# Designing a minibinder for a Streptomyces endonuclease VII domain protein

A tryptophan on a loop, set among arginine-rich helices, is the landmark of this site on an endonuclease VII domain-containing protein from Streptomyces. The starting binder is an acidic, four-helix protein of 81 residues. Every structure here is modelled, and every gain, loss or tie is calculated rather than measured.

Target sequence: MQEALIPELTKRCGNPECGAELTGGSRTLYCSVPCRTRAGHIRRREEASKLTRKVCPGCQEDKPIDQYTNPWVHYCRLCANARERARYVAKGGSDYAYAQSLKYNYGLTMEEYLTRVEEQSGRCAVCGEESDRRLHVDHNHRTGAVRDLLCEWCNHAIGKARDDPARLRAMADYLERHSEAALPDQGNGPAA

Starting binder: SEEFSEEEQELIDEVVEEIMNVLYDTPDPEEIAEKIEELLKRLPSAEMLEQALKQVLSLVDDDEADGVRNIVHEAIEEAEQ

The binder's first helix lies along target V33, P34, T37, H41 and R44 and reaches the tryptophan, W72. The binder's third and fourth helices and their connecting loop face target R38 and R45, while the start of its second helix approaches R83 and R87. All mutations are in the binder, and each trial is made from and compared with the working design, the best so far.

## 1. T26V/E30D

Binder T26, in the loop after the first helix, grazes target H74, and E30 rests against target R87. With both mutations the design outperforms the start in silico and becomes the working design.

V26 still only grazes H74, while the shorter D30 keeps its charge and brushes target R83. These light contacts do not explain the gain, and neither mutation can be credited alone.

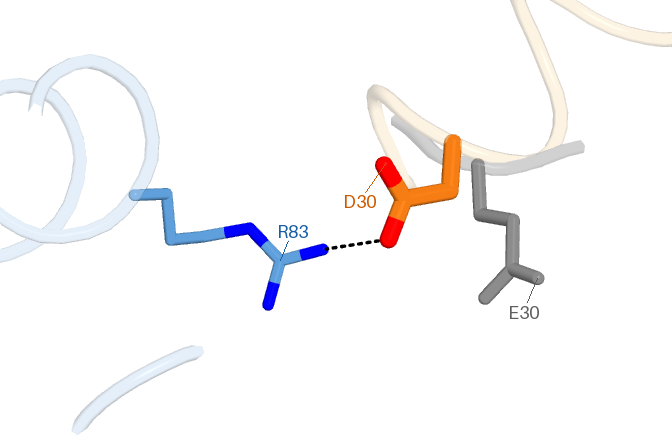
E30D near target R83, with the old binder laid onto the new pose; in close-ups the old side chain is gray, the new one orange and target residues blue. Dashes in these pictures mark polar contacts in a single prediction; the description keeps to bonds found in a majority of the models.

## 2. Y24W

Binder Y24 lies against target H41, R44 and W72, hydrogen bonds to H41 and makes a backbone hydrogen bond to H74. Tryptophan here is predicted to boost binding and is carried forward.

W24 gives up the hydrogen bond to H41 but retains the other contacts and extends to target R45 and A48. The larger indole probably covers this patch more fully, its flat face suiting both aromatic neighbours and arginine side chains.

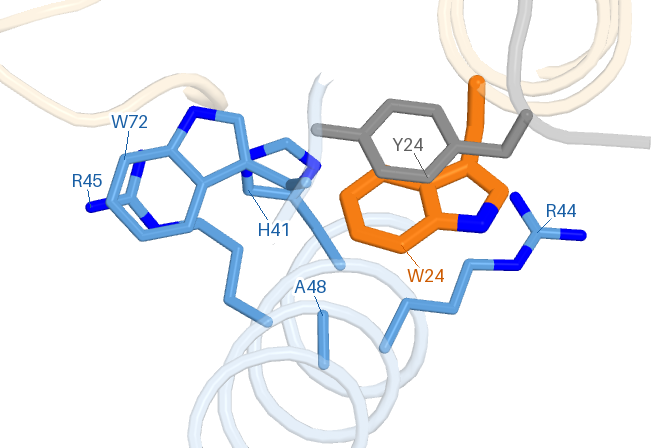
Y24W among target H41, R44, R45, A48 and W72.

## 3. V26N/L59Y/V60T

Binder L59 sits against target T37 and R38, with a backbone hydrogen bond to R38. V26 skims target H74, and V60 skims R38 and H41. The variant ranks far lower and is dropped.

No reliable binding pose emerges, so new contacts cannot be assigned. Tyrosine may be too bulky for the leucine's place, but the two polar substitutions could also contribute.

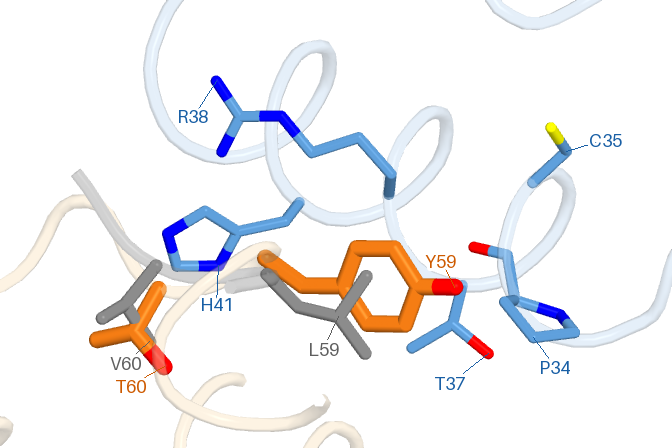
L59Y/V60T laid onto the earlier pose, near target P34, T37, R38 and H41.

## 4. D63Y

Binder D63, on the fourth helix, forms a salt bridge with target R45. The predicted effect of tyrosine is strongly negative, so D63 stays.

Y63 leans on target W72 instead. Binder L59 also loses its packing against R38, and D61 its packing against R45. The new aromatic contact apparently cannot repay the lost charge pair and the loosening nearby.

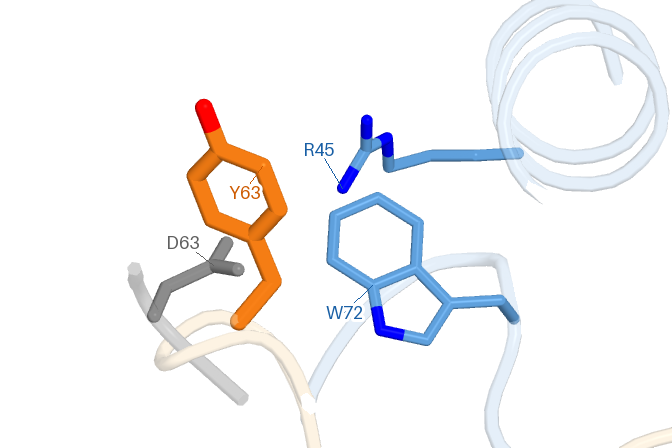
D63Y with target R45 and W72.

## 5. L59W

This mutation changes only the binder leucine that rests on target T37 and R38. It underperforms badly in silico and is discarded.

The complex cannot be modelled with confidence, and this time position 59 alone is responsible. A plausible reading is that the surface of the target helix accommodates a compact, branched side chain but not a broad, rigid ring.

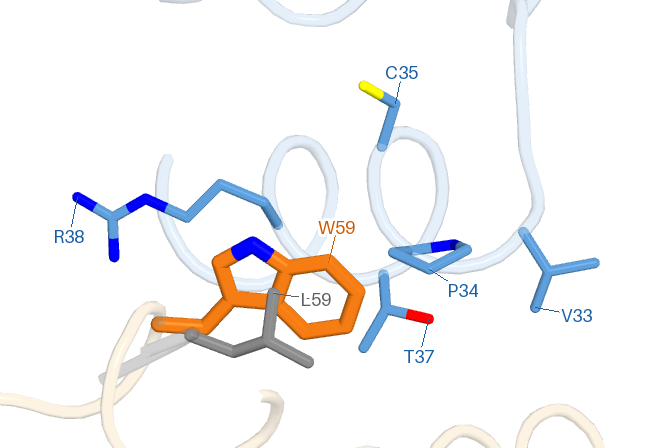
L59W laid onto the earlier pose, near target V33, P34, T37 and R38.

## 6. D25R/L59H

Binder D25 forms a salt bridge with target R44, and L59 contacts T37 and R38. The pair is predicted to diminish binding sharply, leaving the working design unchanged.

There is no dependable pose to inspect. Arginine would bring positive charge next to R44, and histidine puts a polar ring in the leucine's place. Either could account for the loss.

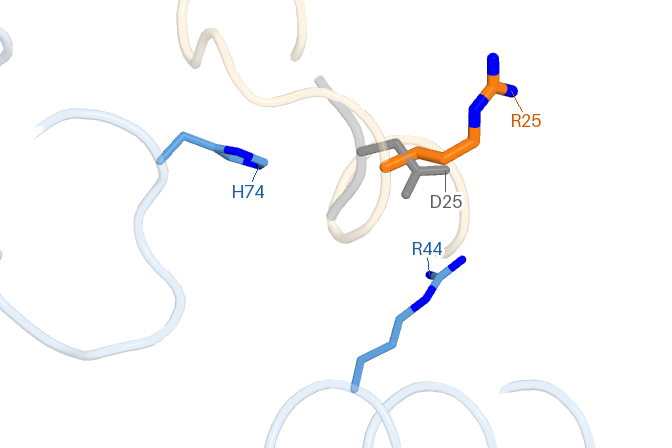
D25R laid onto the earlier pose, beside target R44 and H74.

## 7. D30E

In the current model, binder D30 forms a salt bridge with target R87. Restoring the original glutamate has essentially no predicted effect, and D30 is retained.

E30 makes no consistent target contact, so this particular bridge seems dispensable. The tie also hints that T26V mattered more in trial 1, although the background now includes W24.

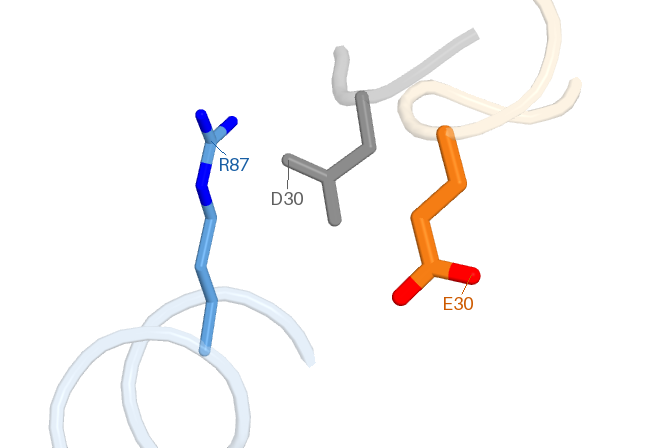
D30E near target R87.

## 8. E64D/E77N

Binder E64 hydrogen bonds to target H41 and both packs and forms a salt bridge with R45. E77 pairs with target K103. The variant ranks about level with the working design and is not adopted.

D64 keeps the R45 bridge, while binder D61 picks up a hydrogen bond to H41. N77 has no stable target contact, W24 loses its packing on H41, and D25 loses its bridge to R44. Preserving the charge at 64, with a neighbour taking over at H41, may explain the tolerance.

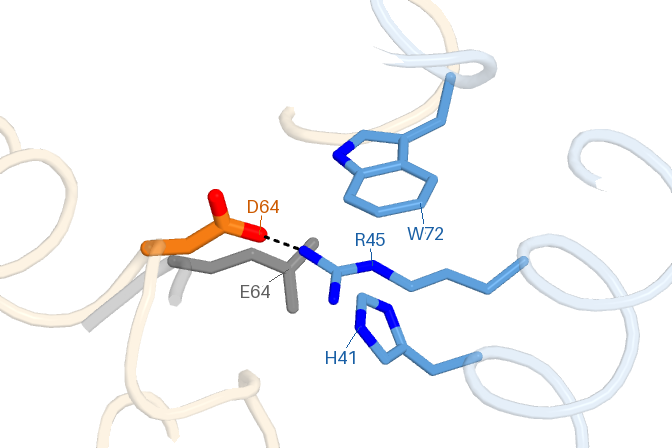
E64D with target H41, R45 and W72.

## 9. L59F/V60M

Binder L59 lies on target T37 and R38, and V60 touches R38 and H41 only lightly. Together the mutations rank much lower, and neither is kept.

The variant has no trustworthy pose. Both replacements are hydrophobic, so that property alone is apparently insufficient here. Phenylalanine fits the pattern of rings faring poorly at 59, though the longer methionine may share the blame.

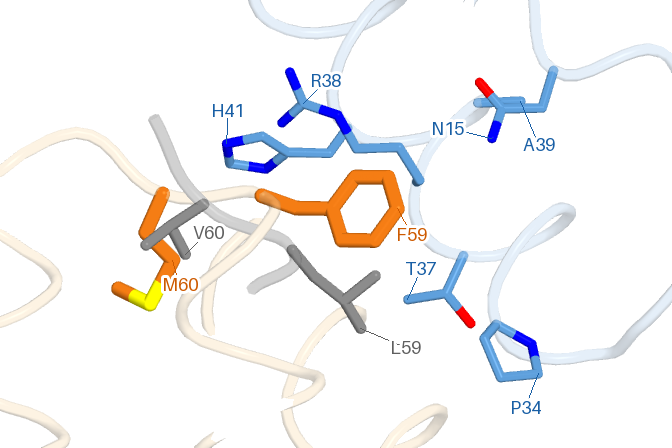
L59F/V60M laid onto the earlier pose, near target P34, T37, R38 and H41.

## 10. E7A/A33I/E50Q

Binder E7, A33 and E50 lie on the first, second and third helices, and none contacts the target consistently. The predicted effect is positive, and all three mutations join the working design.

I33 now brushes target R87, A7 and Q50 remain out of contact, and the bridge from binder D25 to R44 disappears. The contacts offer little explanation. Changes in the binder's own packing or charge might help, but their contributions cannot be separated.

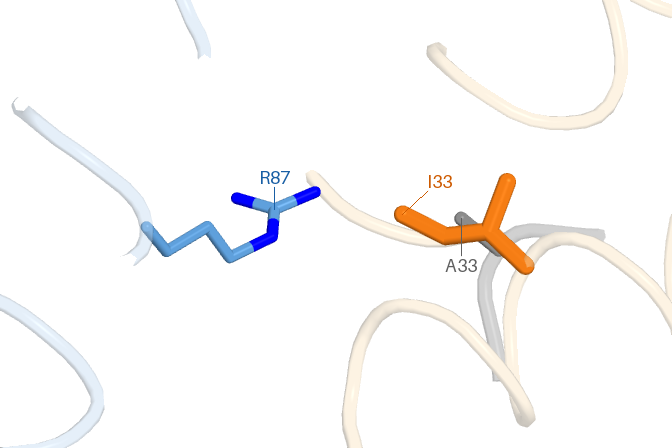
A33I beside target R87.

## 11. I33Y

Binder I33 makes only a glancing contact with target R87. Tyrosine underperforms it in silico, so isoleucine remains.

Y33 packs more fully on R87. Binder W24 gains a hydrogen bond to H41, D25 regains its bridge to R44, and P29 replaces P27 against target Y75. These added contacts do not explain the decline; the ring may shift the neighbouring binder loop unfavorably.

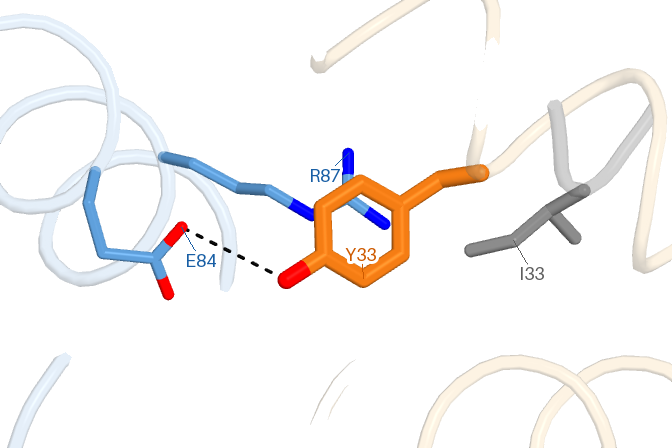
I33Y with target E84 and R87.

## 12. D63F

Phenylalanine replaces the binder aspartate that pairs with target R45. The mutation is predicted to diminish binding greatly and is set aside.

Like Y63, F63 settles against target W72 and forfeits the salt bridge. Binder E64 stops packing on R45, although W24 gains a hydrogen bond to H41 and D25 bridges to R44. Similar losses with both rings suggest that the tyrosine hydroxyl was not the problem, and that the missing charge, the added bulk or both are.

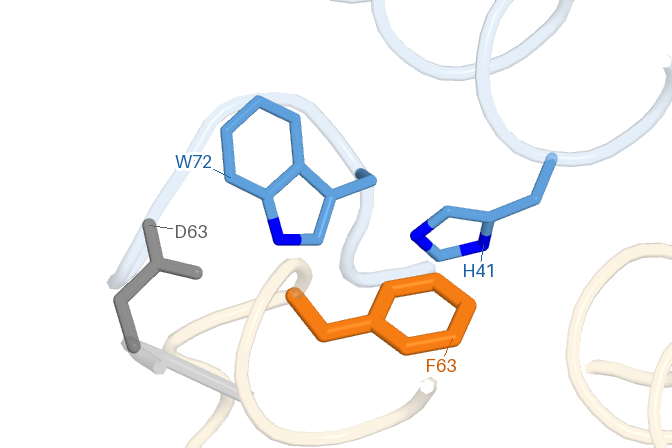
D63F with target H41 and W72, the old binder laid onto the new pose.

## 13. V60S

Binder V60, in the loop after the third helix, skims target R38 and H41. Serine performs about equally in silico, and the working design keeps valine.

S60 touches the same residues just as lightly, while binder W24 loses packing on H41 and E64 on R45. Position 60 seems to accept a small polar residue, which makes V60T a less likely cause of the loss in trial 3.

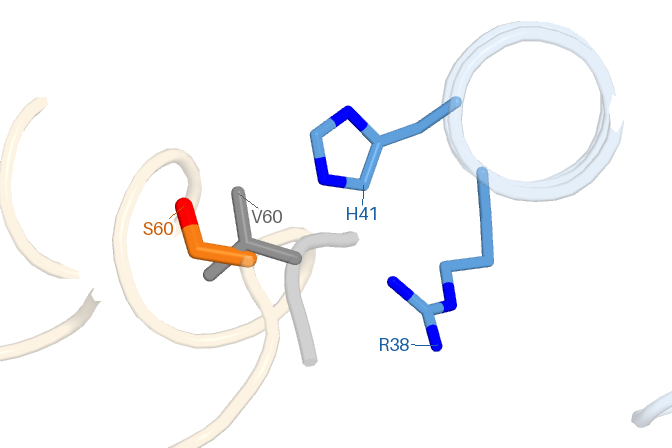
V60S near target R38 and H41.

## 14. D13R/D28V/D30N

Binder D13 rests on target V33 and P34, while D28 and D30 form salt bridges with R83 and R87. The predicted effect is severely negative, and the mutations are not carried forward.

The model finds no convincing pose. Removing three acids and adding an arginine probably weakens the attraction to this basic surface, though no single mutation can be blamed.

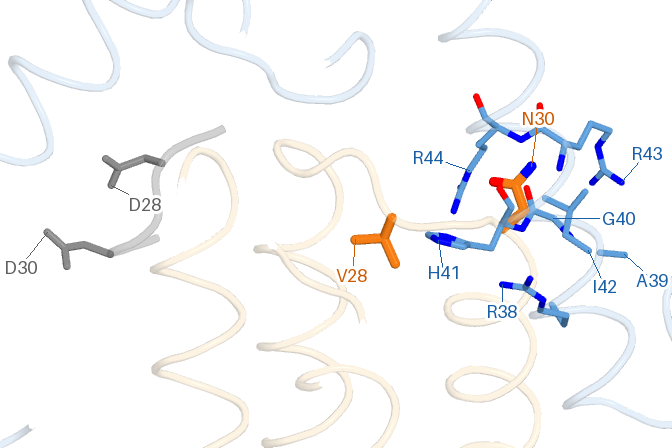
D30N and D28V laid onto the earlier pose, with target R38 through R44 drawn.

## 15. D25S/E64R/N70E

Binder D25 now only grazes target R44 and H74, E64 engages H41 and R45, and N70 has no regular target contact. This variant ranks far below the working design, which stands.

Its placement on the target is too uncertain to read contacts from. E64R is the likeliest cause, since it puts a positive charge where an acid paired with R45, but it is not tested alone.

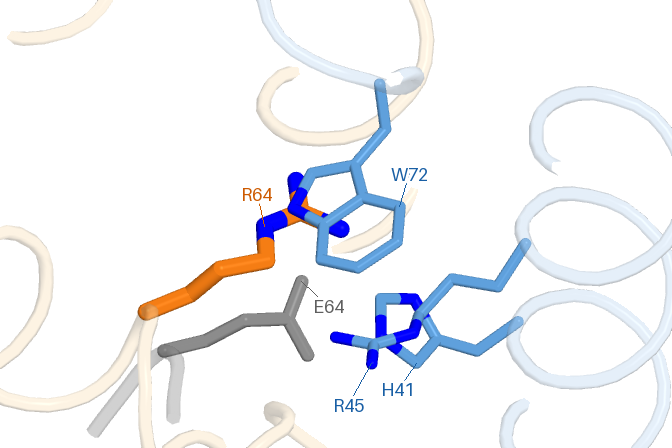
E64R laid onto the earlier pose, with target H41, R45 and W72.

## The final design

The best design overall comes from trial 10 and carries E7A/Y24W/T26V/E30D/A33I/E50Q. It outperforms the start by a wide margin in silico, with a confidently predicted interface.

Final binder: SEEFSEAEQELIDEVVEEIMNVLWDVPDPDEIIEKIEELLKRLPSAEMLQQALKQVLSLVDDDEADGVRNIVHEAIEEAEQ

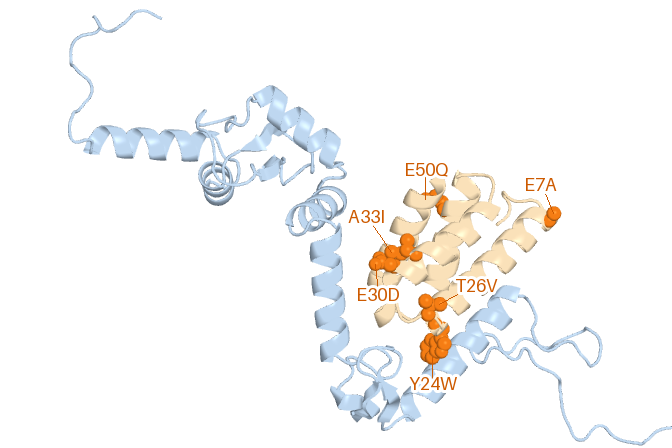
The final complex, with the target pale blue, the binder pale orange and side chains that differ from the start as orange spheres.

## What this target wants

The predictions favor a large aromatic at binder position 24, where tryptophan spans target H41, R44, R45, A48 and W72. They favor leucine at 59, against T37 and R38, and acids around R45: aspartate at 63 and, apparently, either acid at 64. Binder D61 completes this cluster by pairing with R38 and R45, though it is never varied.

Also untested are binder M20 on target T37 and H41, N21 at R44, P27 on P57, H74 and Y75, and the bridges from E17 to R36 and from E74 to R87 and K91. Binder D13 and D28 change only within a group, so their individual value is uncertain. Position 30 accepts either acid, 60 accepts valine or serine, and 33 prefers isoleucine to tyrosine.

The predictions disfavor rings at 59 and 63 and, on evidence from combined mutations only, replacing interface acids with arginine. Added aromatic bulk helps at 24, but at 33 and 63 it makes new contacts while lowering predicted binding.